A tyrosine on a helix of the target lies at the centre of this site, surrounded by binder side chains. The target is a CobE/GbiG C-terminal domain-containing protein from Acetobacter, and its partner is a helical minibinder of 75 residues. All structures and binding effects described here are computed, not measured.

Target sequence: MIVVGMGWRSTALAGSAQELLARSLCMVGVQAPDYIAVPDFKRGDDMPHLLARTWGAELLWIGRAQLQQVQPGCHTASATVMRYVGVASVAEACALAGAGEGAQLCLPRQILCGVTCAVARGDRT

Starting binder sequence: GNETMREKVAELMRDEGLDGEEAVRKAFDELYEPMKRLYRKEYKETLSEEQIEESFEEDVRDGKGYFLDLQREAQ

In silico complex, binder last:
């Protein structure tokens, strides 16, 4: 199963998010994700719903504890940011958390105009 | 474990009387350069300066959003 993790600033454009998501899927050689995973603190934002509808994907809302738990598996998680903030590489963390235990990061964090995207593969049984 | 940013926010609220969102914004402003300096040191051997700048800005932006949402939920 394919999980796309997304992060974005409040001013990021939906067009930029669609473009980065399409580009990231192309880079990993898949047509659509099974899930789009985003931080649960973004529940008030319309962006995840627009992306899920466009790509026919199910949304996963990733909690703070899960984001912190998966940080060791992230390729771009900064020790400095972890020390100061406690959460780094939101896109990678969401993708890994959504894909479950034993998840494999297929595409490390990609960035476009205030949007971040990462892809993980997992096996949910 | 306490994150340095969480401690700074608590300090600002206690010592300067700032509300939670004011304290978060000020804490990130005050710790921006110290954090960036350590971030550069962490990645100087593996990333270009341009990559460091871009990646750091995204990490700071995400972290600030996380802390601001925590403050809004506490109110």
């Amino acid at each position: 199963m394919i999980v796309v993790g997304m992060g974005w600033r409040s001013t990021a454009l939906a067009g930029s998010a669609q473009e980065l998501l399409a580009r990231s899927l192309c880079m990993v050689g898949v047509q659509a994700p099974d899930y789009i995973a985003v931080p649960d603190f973004k529940r008030g934002d319309d962006m995840p719903h627009l992306l899920a509808r466009t790509w026919g994907a199910e949304l996963l809302w990733i909690g703070r504890a899960q984001l912190q738990q998966v940080q060791p598996g992230c390729h771009t998680a900064s020790a400095t940011v972890m020390r100061y903030v406690g959460v780094a590489s939101v896109a990678e963390a969401c993708a890994l958390a959504g894909a479950g235990e034993g998840a494999q990061l297929c595409l490390p964090r990609q960035i476009l105009c205030g949007v971040t995207c990462a892809v993980a593969r997992g096996d949910r049984t | 474990g306490n994150e340095t940013m969480r401690e700074k926010v608590a300090e600002l609220m206690r010592d300067e009387g700032l509300d939670g969102e004011e304290a978060v914004r000020k804490a990130f402003d005050e710790l921006y350069e110290p954090m960036k300096r350590l971030y550069r040191k962490e990645y100087k051997e593996t990333l270009s300066e341009e990559q460091i700048e871009e990646s750091f800005e995204e990490d700071v932006r995400d972290g600030k959003g996380y802390f601001l949402d925590l403050q809004r939920e506490a109110q």

That tyrosine, target Tyr84, meets the binder's opening loop and first two helices. The binder's third helix runs past target Arg9, Phe41 and Arg64. Each variant makes its swaps in the running best, which at first is the starting binder.

## Variant 1: position 58

Q: Binder Glu58, in the third helix, rests against target Ile111 and Thr116. What does p.Glu58Tyr do?

A: It is predicted to diminish binding and is dropped. The variant cannot be placed reliably on the target, so crowding by the ring is only a guess.

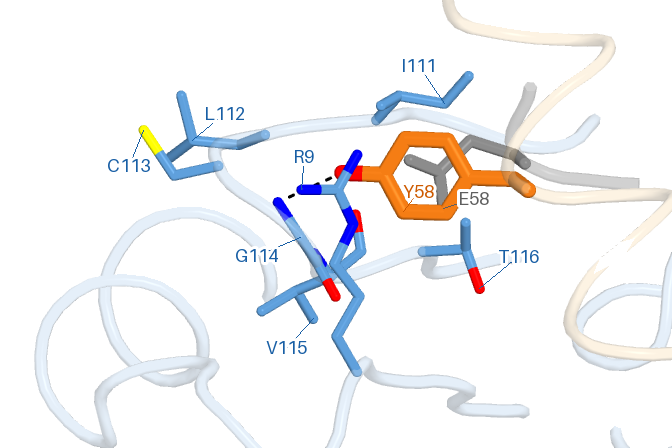
The p.Glu58Tyr swap, with the old side chain gray, the new one orange and target residues, including Arg9, Ile111 and Thr116, blue. Dashes in these pictures mark polar contacts in a single prediction; only those that persist from model to model count as bonds in the text.

## Variant 2: position 69

Q: Further along that helix, Asp69 touches target Phe41. How does p.Asp69Trp fare?

A: Predicted binding diminishes sharply, so Asp69 stays. No dependable bound structure emerges to explain why, but an aromatic neighbour is evidently no guarantee that another ring will suit.

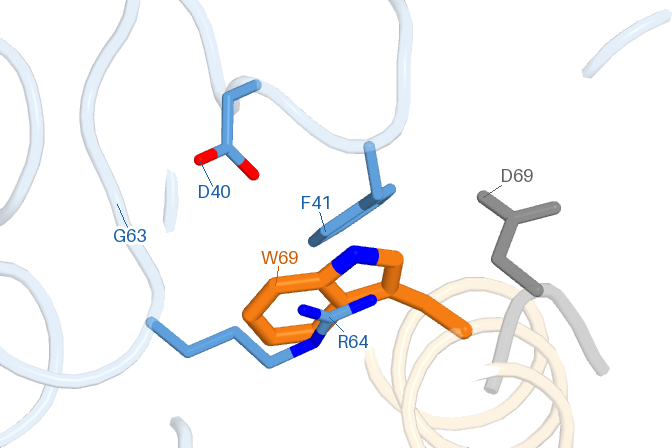
The p.Asp69Trp variant laid onto the earlier pose, near target Phe41 and Arg64.

## Variant 3: positions 35, 42 and 58

Q: In the binder's second helix, Met35 touches target Tyr84, and Glu42 hydrogen-bonds to target Ser78, Ala79 and Thr80. Binder Glu58 meets target Ile111 and Thr116. What follows from p.Met35Ser, p.Glu42Pro and p.Glu58Asp?

A: The trio is predicted to diminish binding greatly and is discarded. Its placement is uncertain. Proline cannot reproduce glutamate's hydrogen bonds and may distort the helix, though any of the swaps could contribute.

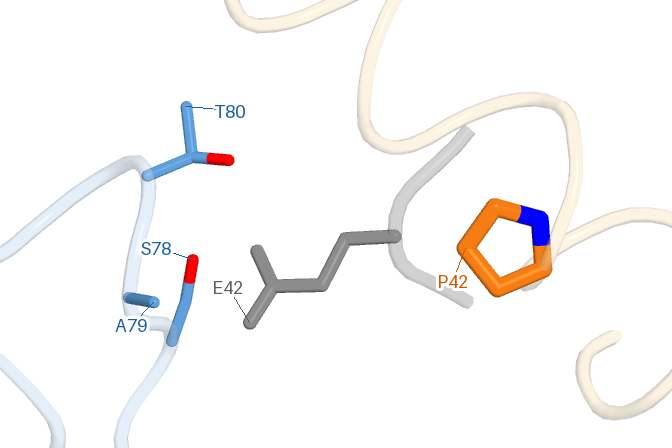
The p.Glu42Pro swap laid onto the earlier pose, beside target Ser78, Ala79 and Thr80.

## Variant 4: positions 38 and 58

Q: Binder Leu38, in the second helix, leans on target Tyr84, and binder Glu58 on target Ile111 and Thr116. What about p.Leu38Glu with p.Glu58Asn?

A: A large predicted boost in binding makes this the running best. Glu38 hydrogen-bonds to target Tyr84, touches Thr80 and forms a salt bridge with Arg83, while Asn58 keeps only target Thr116. Glutamate plausibly satisfies polar groups that leucine cannot, but the swaps are not tested separately.

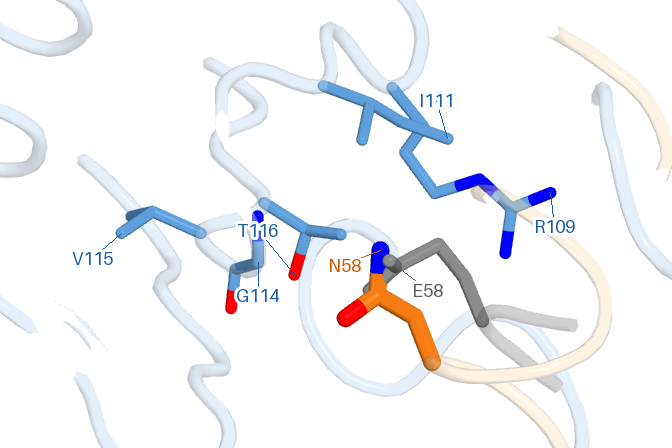
The p.Glu58Asn swap near target Ile111, Gly114 and Thr116.

## Variant 5: positions 54 and 66

Q: In the binder's third helix, Glu54 touches target Ile111 and hydrogen-bonds to the Cys113 backbone. Binder Tyr66 sits among target Phe41, Arg64 and Val87, hydrogen-bonding to Gln68. What comes of p.Glu54Ile and p.Tyr66Phe?

A: They are predicted to diminish binding steeply, and neither is kept. The bound arrangement is unclear, but both swaps remove hydrogen-bonding groups, a possible cause.

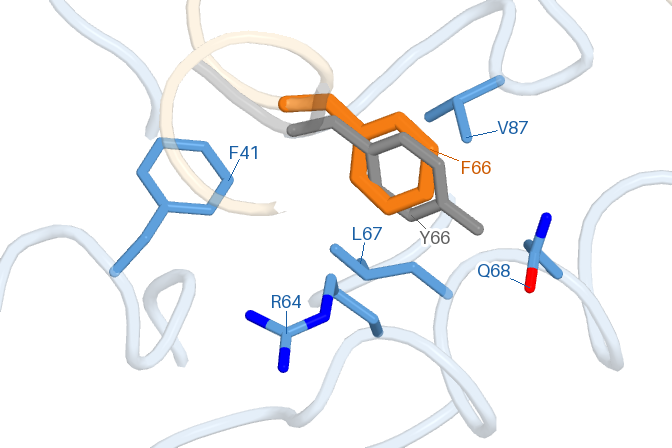
The p.Tyr66Phe swap among target Phe41, Arg64, Gln68 and Val87.

## Variant 6: position 61

Q: Binder Arg61, in the third helix, lies against target Arg9. What is the effect of p.Arg61Asp?

A: This swap is predicted to boost binding greatly and joins the running best. Asp61 still touches target Arg9 and hydrogen-bonds to the Ser10 backbone. Binder Glu57 and Asn58 now reach target Arg9 too, and binder Asp62 bonds to the target's Trp8 backbone. Removing repulsion between positive charges probably lets this stretch settle closer.

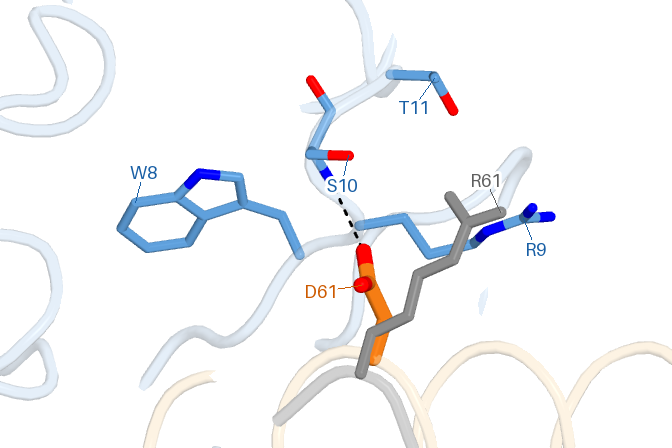
The p.Arg61Asp swap beside target Trp8, Arg9 and Ser10.

## Variant 7: position 67

Q: Binder Phe67, in the third helix, contacts target Val85. What happens with p.Phe67Leu?

A: Predicted binding holds level, and the running best stands. Leucine still reaches Val85, suggesting that a smaller hydrophobic group suffices. In the binder's opening loop, Glu3 loses its contacts while Asn2 gains a hydrogen bond to target Arg83.

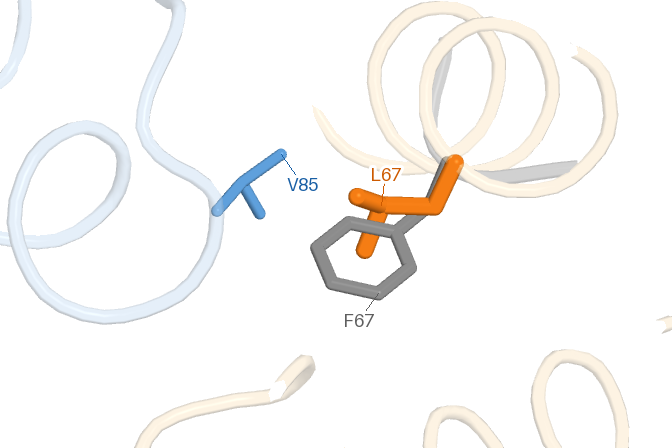
The p.Phe67Leu swap next to target Val85.

## Variant 8: positions 58, 62 and 65

Q: Binder Asn58 touches target Arg9, Gly114 and Thr116. Binder Asp62 engages target Trp8 and Val90 and pairs with Lys42, while binder Gly65 grazes target Phe41. How do p.Asn58Ser, p.Asp62Tyr and p.Gly65Phe fare?

A: Binding is predicted to diminish heavily, so all are set aside. Both rings reach target Phe41, but Ser58 makes little contact, and the Lys42 salt bridge and bonds to target Trp8 and Ser10 disappear. Added bulk seemingly fails to repay the lost polar contacts.

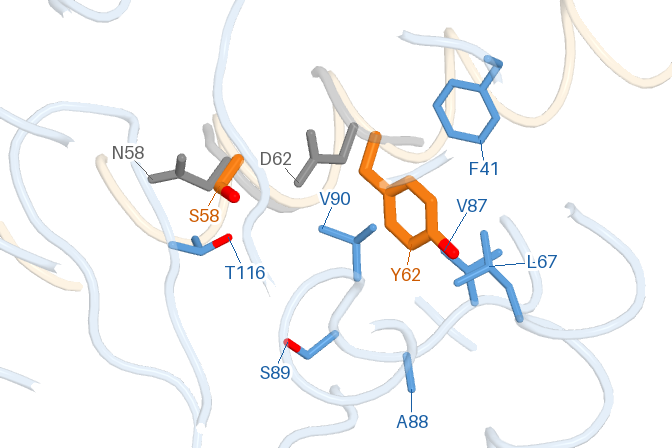
The p.Asp62Tyr and p.Asn58Ser swaps with target Phe41, Val87, Val90 and Thr116.

## Variant 9: positions 54 and 66

Q: Binder Glu54 holds target Ile111 and Cys113, and binder Tyr66 meets target Phe41, Arg64, Gln68 and Val87. What do p.Glu54Gln and p.Tyr66Glu do?

A: The pair greatly diminishes predicted binding and is dropped. Gln54 only skims its partners. Glu66 forms a salt bridge with target Arg64 but loses Val87 and Gln68, and binder Glu3 disengages. A new charge pair apparently cannot cover these losses.

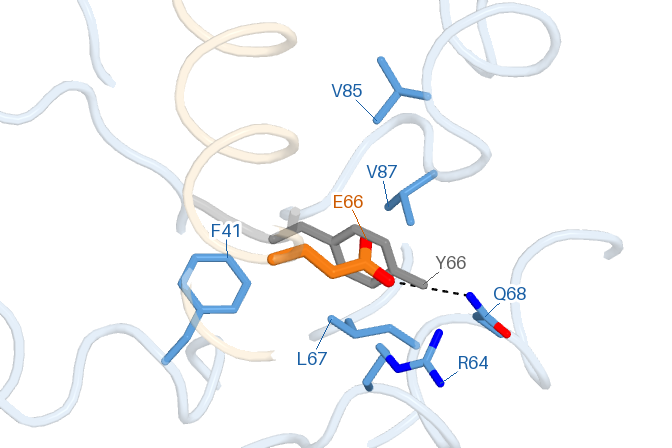
The p.Tyr66Glu swap among target Phe41, Arg64, Gln68 and Val87.

## Variant 10: positions 4 and 73

Q: In the binder's opening loop, Thr4 touches target Tyr84 and bonds backbone to backbone with Arg83. Near the binder's other end, Glu73 forms a salt bridge with target Arg64. What about p.Thr4Phe with p.Glu73Arg?

A: Predicted binding is essentially unchanged, and neither swap carries forward. Phe4 keeps the backbone bond and lies against target Arg83 and Tyr84, while Arg73 brings like charge near target Arg64. The salt bridge may be dispensable, or the swaps may offset each other.

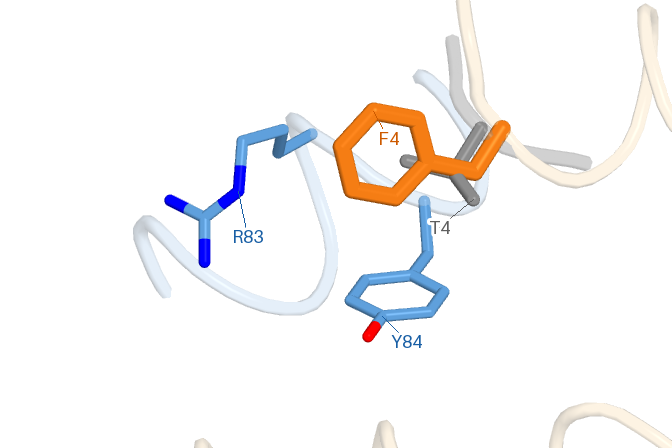
The p.Thr4Phe swap beside target Arg83 and Tyr84.

## Variant 11: positions 35 and 62

Q: Binder Met35 touches target Tyr84, and binder Asp62 engages target Trp8, Lys42 and Val90. What results from p.Met35Trp and p.Asp62Ser?

A: Computed binding stays about the same, leaving the running best in place. Trp35 spreads across target Val81, Tyr84 and Val85, while Ser62 keeps only target Val90. Binder Asp61 gives up target Ser10 and takes over the Lys42 salt bridge, which may cushion the change.

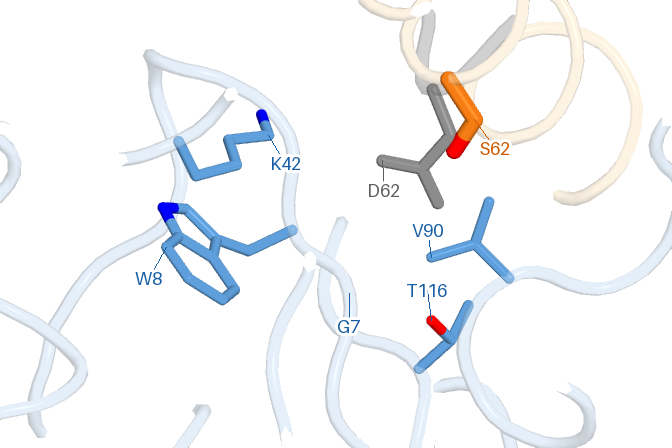
The p.Asp62Ser swap near target Trp8, Lys42 and Val90.

## Variant 12: positions 42 and 63

Q: Binder Glu42 hydrogen-bonds to target Ser78, Ala79 and Thr80, and binder Gly63, in the third helix, just brushes target Val85. How do p.Glu42Leu and p.Gly63Tyr turn out?

A: They are predicted to diminish binding severely and are discarded. No trustworthy placement results. Leucine's side chain cannot hydrogen-bond and tyrosine may lack room, so either could be responsible.

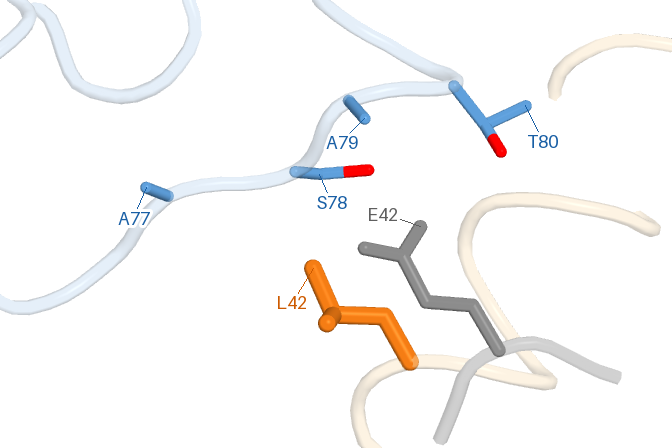
The p.Glu42Leu swap beside target Ser78, Ala79 and Thr80.

## Variant 13: positions 4 and 63

Q: With binder Thr4 against target Arg83 and Tyr84, and binder Gly63 near target Val85, what do p.Thr4Phe and p.Gly63Met bring?

A: Predicted binding diminishes greatly, so the running best stands. Met63 presses on target Val81, Val85 and Val87. Phe4's backbone bond moves to target Tyr84, which loses packing against binder Glu3 and Met5. Since variant 10 tolerates Phe4, crowding at position 63 is the likelier cause.

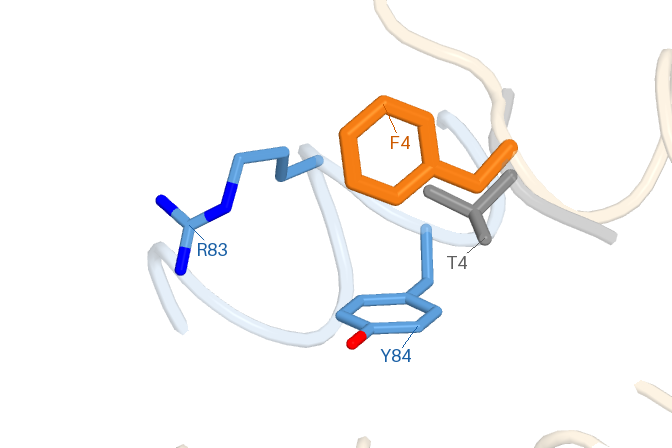
The p.Thr4Phe swap in this variant, with target Arg83 and Tyr84.

## Variant 14: position 70

Q: Binder Leu70, in the third helix, lies along target Arg64. What does p.Leu70His do?

A: It is predicted to diminish binding sharply and is not kept. His70 still touches Arg64, while distant binder Glu3 loses its contacts. These changes do not readily explain so large an effect.

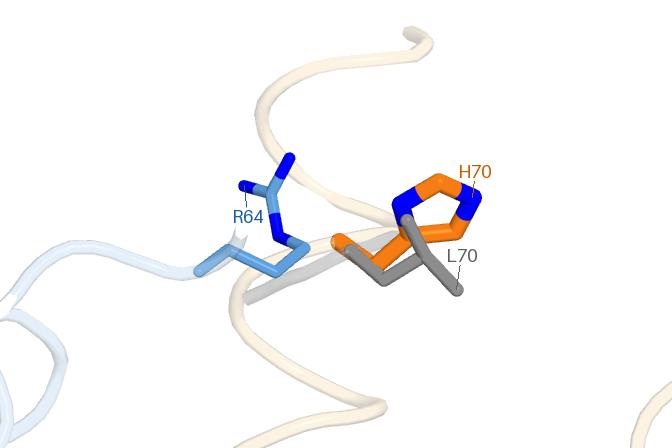
The p.Leu70His swap next to target Arg64.

## Variant 15: position 57

Q: Binder Glu57, also in the third helix, touches target Arg9. What follows from p.Glu57Ala?

A: Predicted binding hardly moves, and Glu57 stays. Alanine maintains the contact, suggesting that this position's charge contributes little.

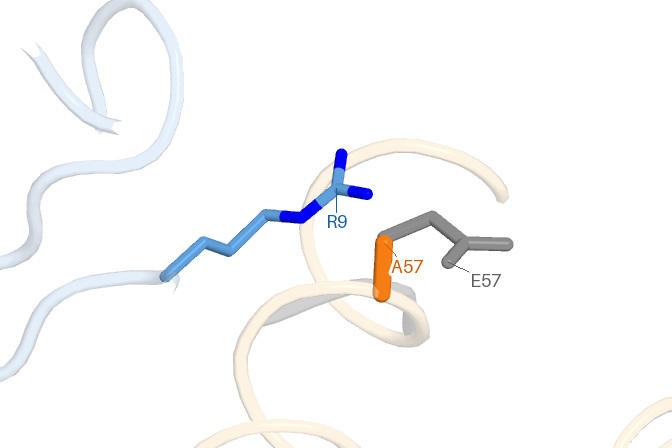
The p.Glu57Ala swap next to target Arg9.

## Variant 16: positions 31 and 39

Q: In the binder's second helix, Leu31 meets target Tyr84, and Tyr39 covers target Ser78, Thr80 and Val81. What about p.Leu31Tyr with p.Tyr39Phe?

A: No real change in binding is predicted, and neither is adopted. Tyr31 keeps target Tyr84, and Phe39 keeps target Ser78 and Val81 but loses Thr80. Preserving most of the packing seems sufficient.

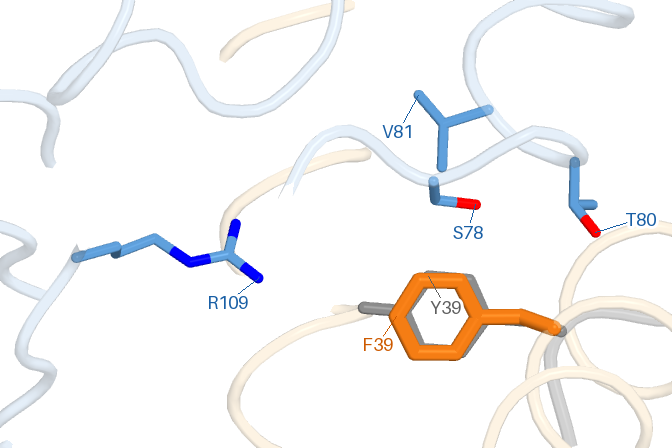
The p.Tyr39Phe swap near target Ser78, Thr80 and Val81.

## Variant 17: positions 3, 67 and 70

Q: Binder Glu3 touches target Tyr84, Val85 and Gly86, while binder Phe67 and Leu70 meet target Val85 and Arg64 respectively. How do p.Glu3Leu, p.Phe67Leu and p.Leu70Glu fare?

A: Together they are predicted to boost binding, giving a new running best. Leu3 scarcely reaches target Tyr84, while Leu67 and Glu70 keep their predecessors' partners. Binder Asn2 gains hydrogen bonds to target Arg83 and Tyr84, as binder Thr4 and Asp62 lose theirs to target Arg83 and Trp8. The rearranged loop or negative charge near Arg64 may help, but neither is isolated.

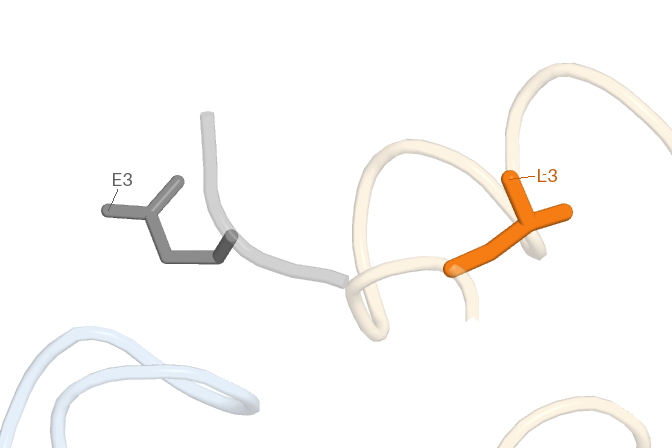
The p.Glu3Leu swap, with the old binder laid onto the new pose.

## Variant 18: position 38

Q: Binder Glu38 touches target Thr80, pairs with Arg83 and hydrogen-bonds to Tyr84. What does p.Glu38Asp do?

A: Predicted binding remains much the same, so Glu38 is retained. The shorter acid preserves both the Arg83 salt bridge and the Tyr84 hydrogen bond, suggesting that the carboxylate matters more than its reach.

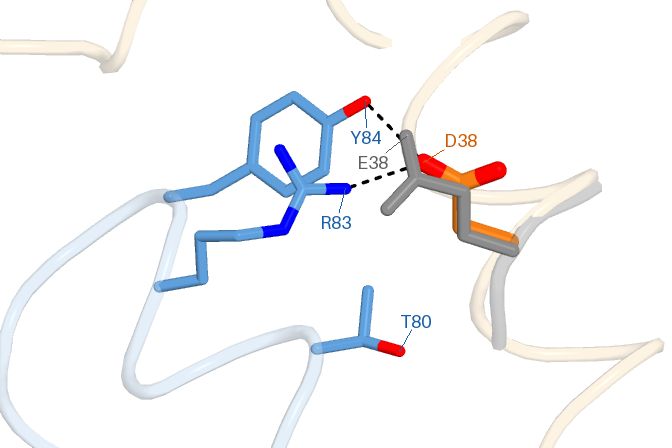
The p.Glu38Asp swap among target Thr80, Arg83 and Tyr84.

## The resulting design

Variant 17 is the best overall, with predicted binding far above that of the start. It carries p.Glu3Leu, p.Leu38Glu, p.Glu58Asn, p.Arg61Asp, p.Phe67Leu and p.Leu70Glu.

Final binder sequence: GNLTMREKVAELMRDEGLDGEEAVRKAFDELYEPMKREYRKEYKETLSEEQIEESFENDVDDGKGYLLDEQREAQ

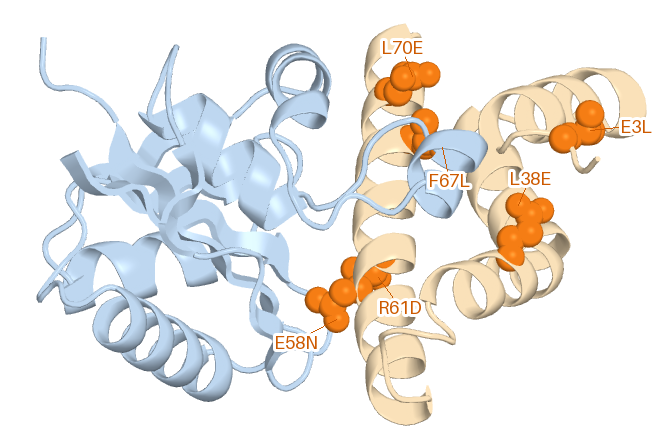
The whole final complex, with the target pale blue, the binder pale orange and side chains that differ from the start as orange spheres.

## What this target wants

The predictions favor a binder that combines hydrophobic packing with acids placed near the target's arginines. The clearest case is aspartate instead of arginine at binder position 61, facing target Arg9. Either acid suits position 38, beside target Arg83 and Tyr84, though that gain comes together with binder Asn58. Glutamate at 70, facing target Arg64, is favored as part of a group of swaps, while charge at 57 and perhaps 73 matters less.

Binder Met5, Phe28, Leu31, Met35 and Leu67 supply the packing around target Tyr84 and Val85, and positions 31, 35, 39 and 67 accept other hydrophobic or aromatic side chains. The predictions also favor retaining binder Glu42 against target Ser78 to Thr80, binder Glu54 against target Cys113, and binder Tyr66 beside target Phe41, though that evidence comes from combined swaps.

They disfavor tyrosine at binder position 58, tryptophan at 69 and histidine at 70, each tested alone. Less directly, they warn against rings at 62 and 65 together, and against a bulky side chain in place of binder Gly63.